Changing an antibody Fv against a Hymenobacter BLUF domain

The binder covers a surface built mostly from beta strands, with neighboring loops and part of a helix, on a BLUF domain-containing protein from Hymenobacter. Hydrophobic side chains lie across these strands, among polar and charged ones.

The target sequence, possibly one domain of the full protein, is: MPLHHLSYQSTALLSVSDTVMQDLLAKSRTYNTAHEVSGMLLYRDGQFVQVLEGEESVVRALYEKIRRDPRHTDVVKLADEPLTQRKFGAWAMAYRP

The starting binder, an antibody Fv with heavy and light chains, is: VH: QVQLVQSGAEVKKPGSSVKVSCKASGGSVSDFPLSWVRQAPGQGLEWMGWIMPIIGKENYAQKFQGRVIITADESSNTAYMELNSLKSEDTAVYYCAKEKIKPGKNKNGPSIGILGIWGQGTMVTVSS VL: DIVLTQTPLSLPVSLGDQASISCRSSQSYVDEDGVDMLHWYLQKPGQSPKLLIYKVSNRASGVPDRFSGSGSGTDFTLKISRVEAEDLGVYFCSQIDYQLSLTFGAGTKLELK

Predicted starting complex, target first:
Amino acid sequence: MPLHHLSYQSTALLSVSDTVMQDLLAKSRTYNTAHEVSGMLLYRDGQFVQVLEGEESVVRALYEKIRRDPRHTDVVKLADEPLTQRKFGAWAMAYRP
Amino acid sequence: QVQLVQSGAEVKKPGSSVKVSCKASGGSVSDFPLSWVRQAPGQGLEWMGWIMPIIGKENYAQKFQGRVIITADESSNTAYMELNSLKSEDTAVYYCAKEKIKPGKNKNGPSIGILGIWGQGTMVTVSS
Amino acid sequence: DIVLTQTPLSLPVSLGDQASISCRSSQSYVDEDGVDMLHWYLQKPGQSPKLLIYKVSNRASGVPDRFSGSGSGTDFTLKISRVEAEDLGVYFCSQIDYQLSLTFGAGTKLELK
């Protein structure tokens, strides 16, 4: 099964509190574990950067759901291409504040 | 608060290579795109490429594809631009520039392509 | 590839004049949210470029309100309501394309008559 990665950058519409971030991460990790998705989420200075790794159709479907999330705007896709090896394979969603 | 400090001026002969460094402070070289832009004397700005180490991606202007290599070293918080097979028309000031990031709740959008932080520039002179 | 055409290439002014600089893109380009990705920079003599306006009309931090940007699609304008000496230099427009490659216009030199 070919591996795929998708990365994007976006602007948070509102400041994300620690409590909200922890809830988001918990839900993302549950979903990602169930769908064999690994990745990384950075939230810094009002900006999100995220990497999603997994099966192509799963990753692209997840991206479309994330892109429509009302907590951010101005989504720019940075990568959407085949991947030979997971970079964040130990994490359902690694977090970098 | 992010600052970019570049290596010093260089004089090179045609056919050689140059590697310019760009050290970041007050922020990470890895987390958001960092671009290289050059300016020949009396000329405009010319984008060469960007790197975003956290996602493992580089993007090069077609004009420089195959001649430029942009890298980053997270441990030293430094980006590099190497330009090979130098010609006299490569004489220019080379800038590193980083995407501007707005703090807090701001609907100004992502910073890719918005070069808000610039290094001081590095003059590279290519002459025989 | 996007080509950005700036007019004029040289703009002589007296202090206190209005100034208007045009940037025309070879293609209409917006991000996934429909926002035009057109930016303006000022390079004063002997200095690095500085971000002036981003996404058409948003002034960067510290930029006076005498600077305004407008436009959409392929046609964009930077206006200075009253030119001051500190405004002299070269103005560049810039745009990013769908392949995330940046392009700059050739520049407009704002200079005293």

Numbering runs sequentially along each chain, without an antibody scheme. Binder residues are marked heavy or light. All structures and all shifts in binding come from computation, and no experiment has checked them. Each trial is compared with the reference, the best design up to that point.

What does heavy S111G do in CDR-H3? The modelled interface is essentially unchanged, so the reference stays. The serine only grazes target Q9, and glycine makes no lasting contact. Heavy I101 picks up target Q47, to no net benefit. The serine side chain appears to contribute little.

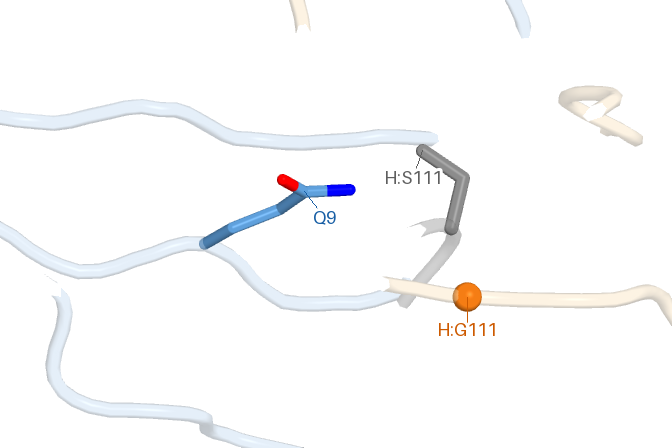
Heavy S111G beside target Q9, with the old side chain in gray, the new one in orange and target residues in blue. Only one of the repeated predictions is pictured each time, with dashes for its possible hydrogen bonds; the text follows the consensus of the predictions, so the two can differ.

What about heavy P110G+I112V, on either side of that serine? The pair is computed to be neutral and is not kept. The proline brushes target Q9, T11 and Q47, whereas glycine forms a backbone hydrogen bond to T11. Heavy I112 rests against target V76 and L78, which the shorter valine only skims. Heavy I101 gains target Q47 and light E32 gains target V75, so small gains and losses may cancel.

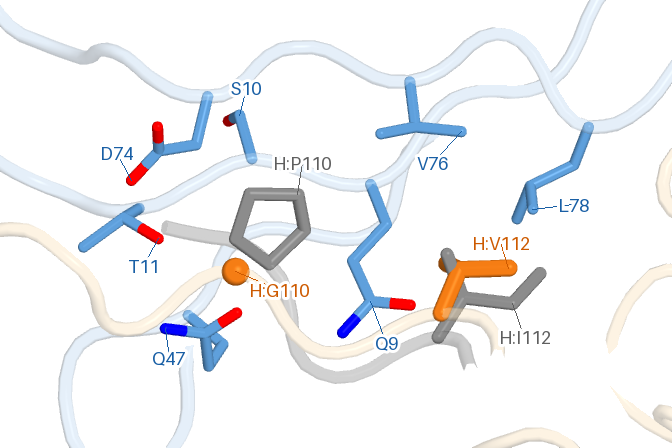
Heavy P110G+I112V with target Q9, T11, Q47, V76 and L78.

How does heavy P110G fare alone? Again the modelled interface holds level, and the reference stands. Glycine makes backbone hydrogen bonds to target T11 and D74 in place of the proline's faint contacts. A more flexible loop costs more to order, which may offset those bonds.

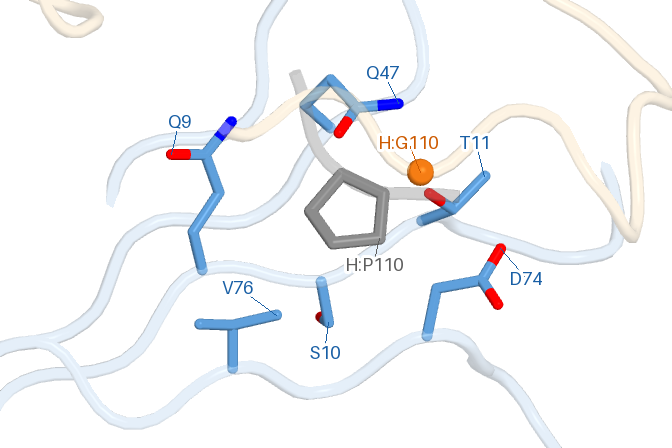
Heavy P110G with target Q9, T11, Q47 and D74.

Just before that proline, what follows from heavy N108W+G109M? The pair is computed to be unfavorable and is dropped. In the reference, heavy N108 lies lightly against target D74, and the backbone of heavy G109 hydrogen-bonds to it. The variant cannot be placed reliably, so its contacts are unknown. Large hydrophobic groups may suit this polar spot poorly, but neither change can be singled out.

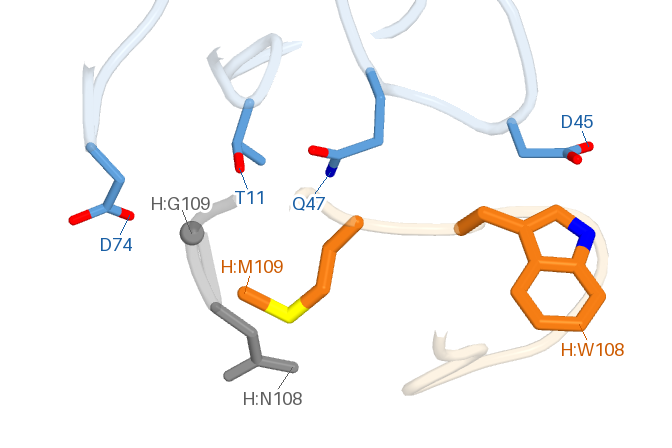
Heavy N108W+G109M laid onto the reference pose, near target T11, D45, Q47 and D74.

What happens with heavy G109D? The modelled interface deteriorates sharply, and the glycine stays. No dependable pose emerges, but the change would put a carboxylate where the backbone bonds to target D74, itself an acid. Repulsion is plausible. Since the methionine variant also loses ground, the loop may simply need glycine's small size or backbone freedom here.

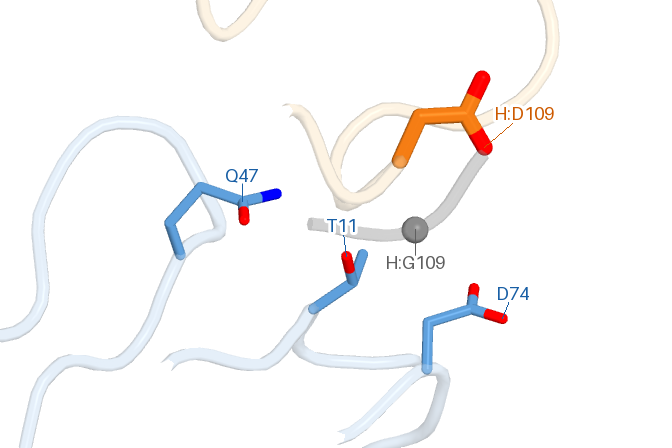
Heavy G109D laid onto the reference pose, near target T11, Q47 and D74.

Where does heavy K57S+S111R lead? It is computed to be strongly unfavorable and is set aside. Heavy K57, in CDR-H2, lies along target L78 and forms a salt bridge with target E81, and serine has neither the reach nor the charge for that. Arginine, meanwhile, adds bulk where a small serine sat near target Q9. Either could be responsible, and the variant's pose is too uncertain to tell.

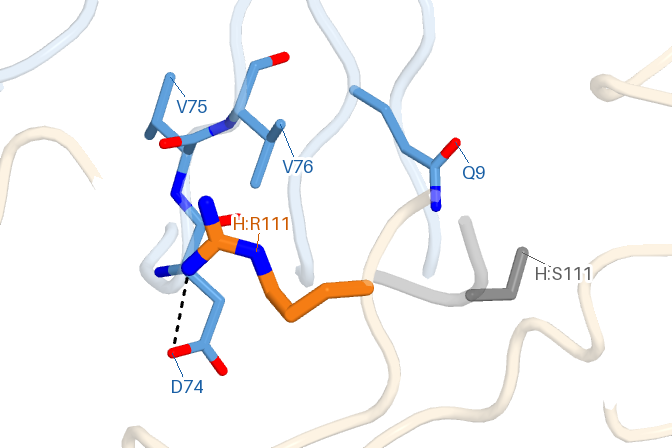
Heavy S111R, one change of the pair, with target Q9, D74, V75 and V76.

Over in CDR-L3, what is the effect of light L100E? The modelled interface deteriorates badly, leaving the reference in place. The leucine meets target L78, as do heavy M52, I55, K57 and I112. The variant has no trustworthy pose, but a charge in this largely hydrophobic cluster would probably give up water without finding a partner.

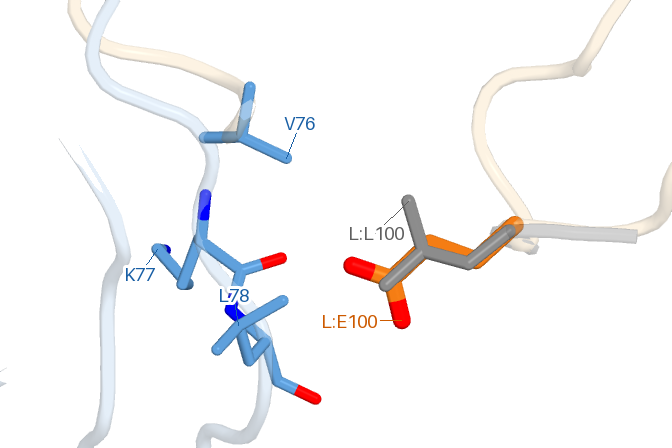
Light L100E laid onto the reference pose, near target V76, K77 and L78.

And heavy F32R together with light L100T? This combination is computed to be unfavorable and goes no further. Heavy F32, in CDR-H1, spreads its ring over target Q9, L42, Q47 and V49, while light L100 covers target L78. Both changes make a hydrophobic contact residue more polar, a likely cause, though the binder's placement is uncertain and their effects cannot be separated.

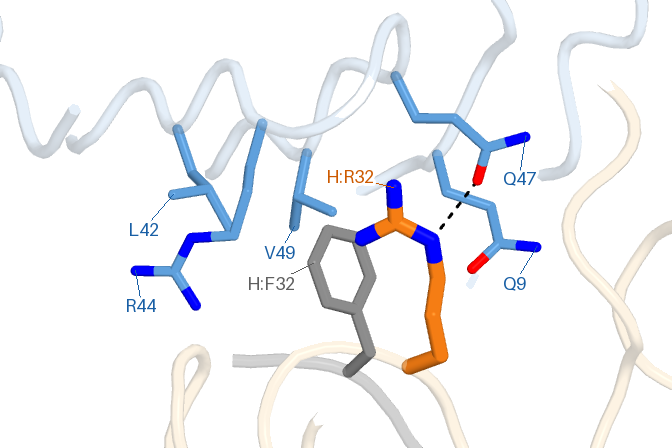
Heavy F32R, one change of the pair, with target Q9, L42, R44, Q47 and V49.

What does heavy I55Y bring to CDR-H2? A large deterioration of the modelled interface follows, so isoleucine remains. It nestles among the strand residues S7, V51 and L78 of the target. Tyrosine is longer, flatter and tipped with a hydroxyl, and may not fit that space. With no reliable pose for the variant, this remains an inference.

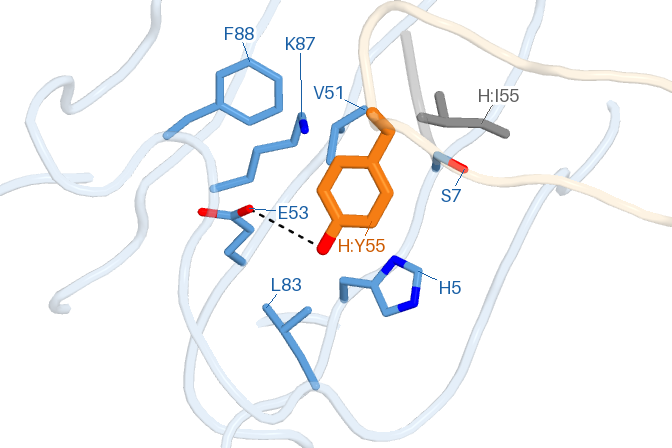
Heavy I55Y with target H5, S7, V51, K87 and F88.

In the same loop, how does heavy M52F compare? The change is computed to be favorable, and this design becomes the reference. Methionine and phenylalanine both contact target V49 and L78, so the partners alone do not explain the gain. A broad, rigid ring may cover this hydrophobic patch more fully than a flexible chain does.

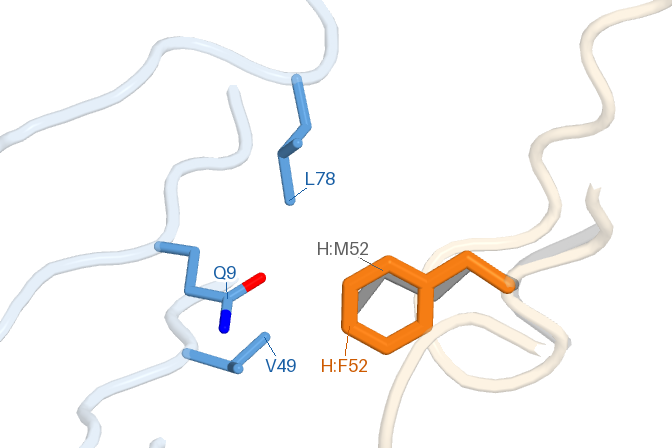
Heavy M52F with target Q9, V49 and L78.

Back in CDR-H1, what comes of heavy S30V+D31E? The modelled interface improves, and both changes are carried forward. Heavy position 30 only grazes target R96, before and after. The acid at heavy position 31 keeps its contact with target L42 and its salt bridges to R44 and R96, but glutamate lies closer along R96, where aspartate lay along R44.

The longer acid may reach the arginines more comfortably, although neither change is tested alone. Elsewhere, light E32 gains a backbone hydrogen bond with target V75, heavy F32 loses target Q9, and heavy P110 loses target D74 and V76.

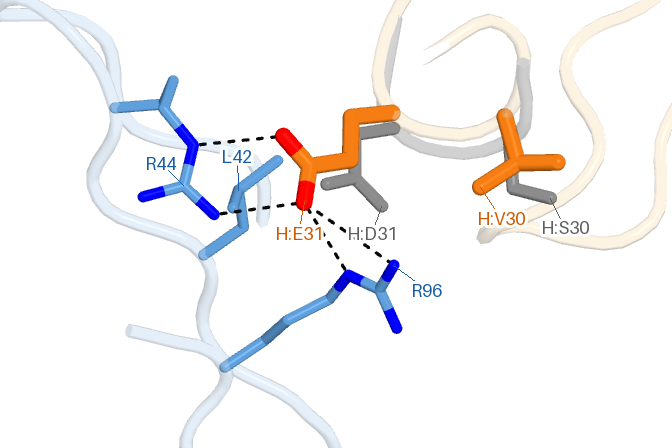
Heavy S30V+D31E with target L42, R44 and R96.

How does CDR-H2 respond to heavy I54L+G56P? The pair is computed to be favorable and joins the reference. Leucine keeps the isoleucine's contacts with target M40 and R96 and adds L42, though the backbone hydrogen bond to target K87 drops out. Proline settles against K87, which glycine hardly reached, and may also stiffen the loop. Heavy F32 regains target Q9, while light E32 loses its contact with target R67 and its backbone bond to V75. The credit belongs to the pair.

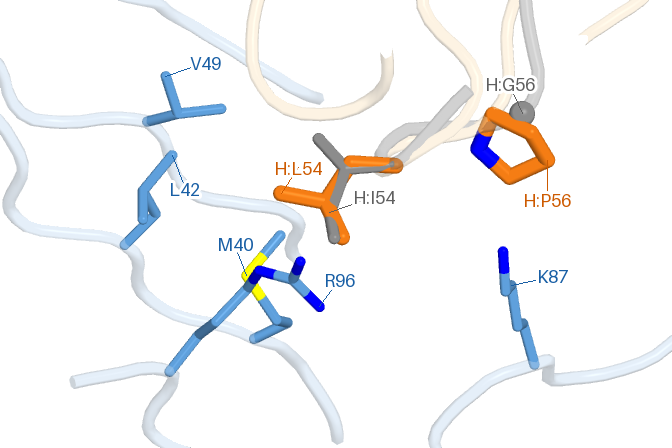
Heavy I54L+G56P with target M40, L42, K87 and R96.

What if that position changes again, with heavy P56L? The modelled interface deteriorates, and proline is retained. Leucine also lies against target K87, so no lost contact accounts for the result. Proline's value may lie in restraining the backbone, which neither leucine nor glycine does to the same degree.

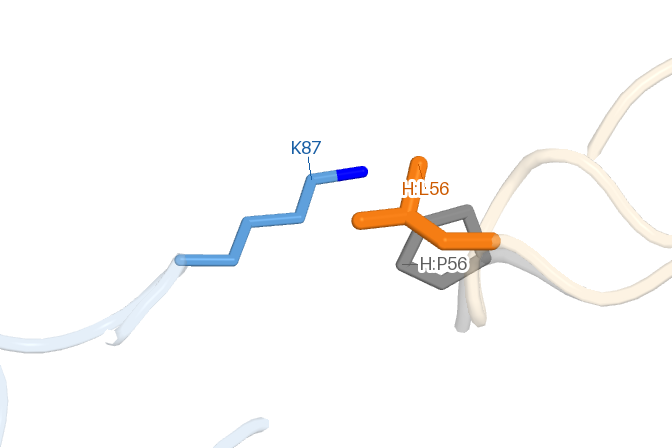
Heavy P56L beside target K87.

At the base of CDR-H3, what does heavy E99H do? It is computed to be unfavorable and is not adopted. The glutamate hydrogen-bonds to target Q9, whereas histidine holds no stable contact. Heavy F32 also loses touch with target Q9, R44 and Q47, suggesting that the glutamate helps keep the neighboring ring seated.

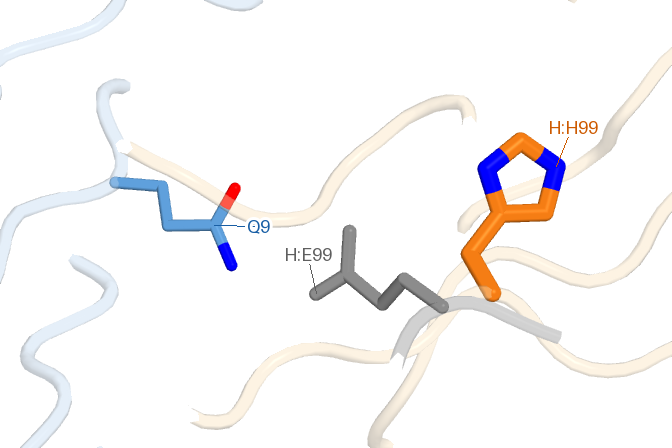
Heavy E99H beside target Q9.

How does heavy F52S+S111A turn out? The modelled interface deteriorates steeply, and the reference is unchanged. The variant's pose is unreliable, but serine is too small and polar to replace the ring against target V49 and L78. That is the likelier cause, because heavy S111 scarcely meets target Q9 and tolerated glycine earlier, though the alanine is not tested separately.

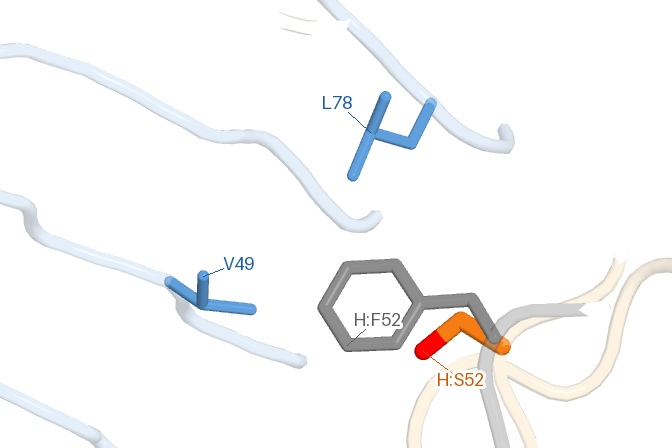
Heavy F52S, one change of the pair, with target V49 and L78.

What does heavy I112V do on its own in the present reference? It is computed to be neutral, so isoleucine stays. Here isoleucine contacts target L78, while valine contacts Q9, V76 and L78. Heavy L54 also makes the backbone bond to target K87, and light E32 regains target R67. A longer list of contacts need not mean stronger predicted binding.

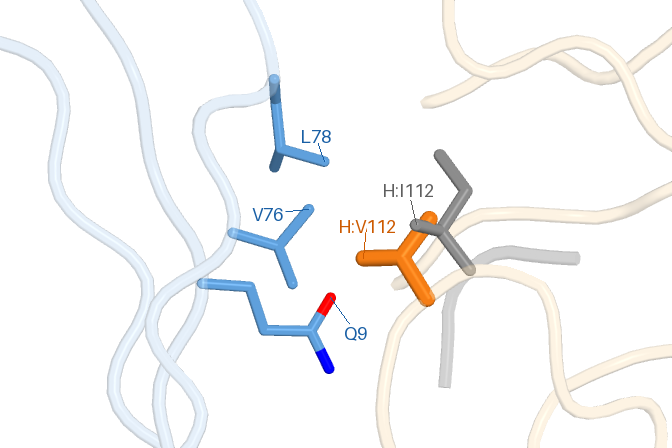
Heavy I112V with target Q9, V76 and L78.

What is the result of heavy F32L? The change is computed to be highly unfavorable and is discarded. The ring spans target Q9, L42, R44, Q47 and V49, whereas leucine keeps only a glancing contact with Q9. Leucine is hydrophobic too, so this site seems to need the ring's breadth and flat shape.

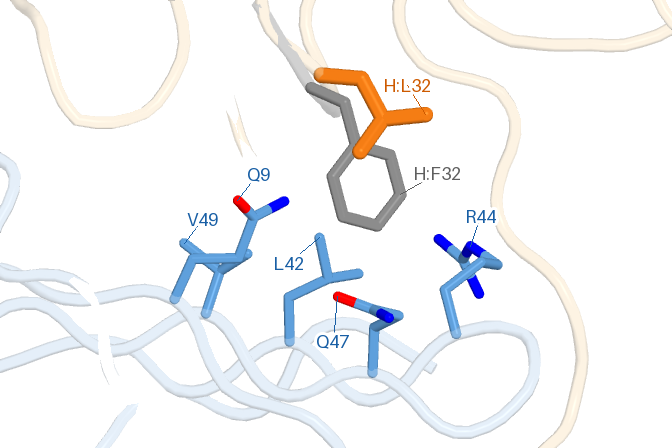
Heavy F32L with target Q9, L42, R44, Q47 and V49.

And what of heavy I101L in CDR-H3? The modelled interface improves, making this the new reference. Isoleucine contacts target D45, while leucine lies against R44, D45 and Q47. Branching farther from the backbone may let it fit along the carbon portions of these polar side chains. Heavy L54 lets go of target L42 but recovers the backbone bond to K87, and light E32 recovers target R67 and the backbone bond with V75.

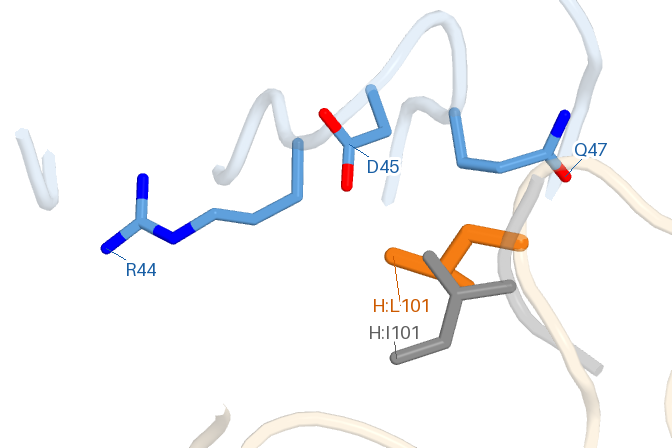
Heavy I101L with target R44, D45 and Q47.

That design is the best overall. It carries heavy S30V+D31E+M52F+I54L+G56P+I101L with the original light chain. Its interface is confidently modelled and is computed to be far more favorable than the starting one.

The final sequence is: VH: QVQLVQSGAEVKKPGSSVKVSCKASGGSVVEFPLSWVRQAPGQGLEWMGWIFPLIPKENYAQKFQGRVIITADESSNTAYMELNSLKSEDTAVYYCAKEKLKPGKNKNGPSIGILGIWGQGTMVTVSS VL: DIVLTQTPLSLPVSLGDQASISCRSSQSYVDEDGVDMLHWYLQKPGQSPKLLIYKVSNRASGVPDRFSGSGSGTDFTLKISRVEAEDLGVYFCSQIDYQLSLTFGAGTKLELK

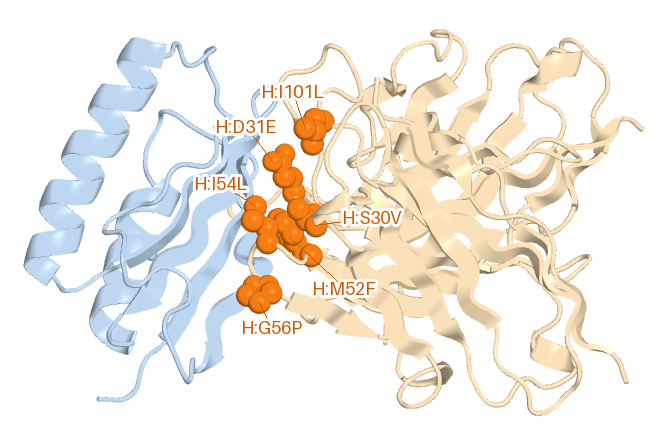
The whole final complex, with the target in pale blue, the binder in pale orange and side chains that differ from the start as orange spheres.

So what does this target want from a binder? The predictions favor well-fitted hydrophobic cover across its strands: phenylalanine at heavy 32 over target L42 and V49, phenylalanine at heavy 52 over target V49 and L78, isoleucine at heavy 55 by target V51, and leucine at light 100 against target L78. They also favor leucine at heavy 101 along target R44, D45 and Q47, and heavy L54 paired with heavy P56 near target M40 and K87.

Around this core, the favored design matches polar partners. Heavy E31, introduced with heavy V30, meets target R44 and R96, heavy E99 bonds to target Q9, and heavy K57 pairs with target E81. The backbone of heavy G109 bonds to target D74. The unchanged light E32 and light K55 form salt bridges with target R67 and D74, respectively.

The small replacements tried at heavy 110 to 112 offer no predicted gain by themselves. The predictions argue against an acid at light 100 or heavy 109, tyrosine at heavy 55, leucine at heavy 56, histidine at heavy 99, and giving up the ring at heavy 32 or, probably, heavy 52.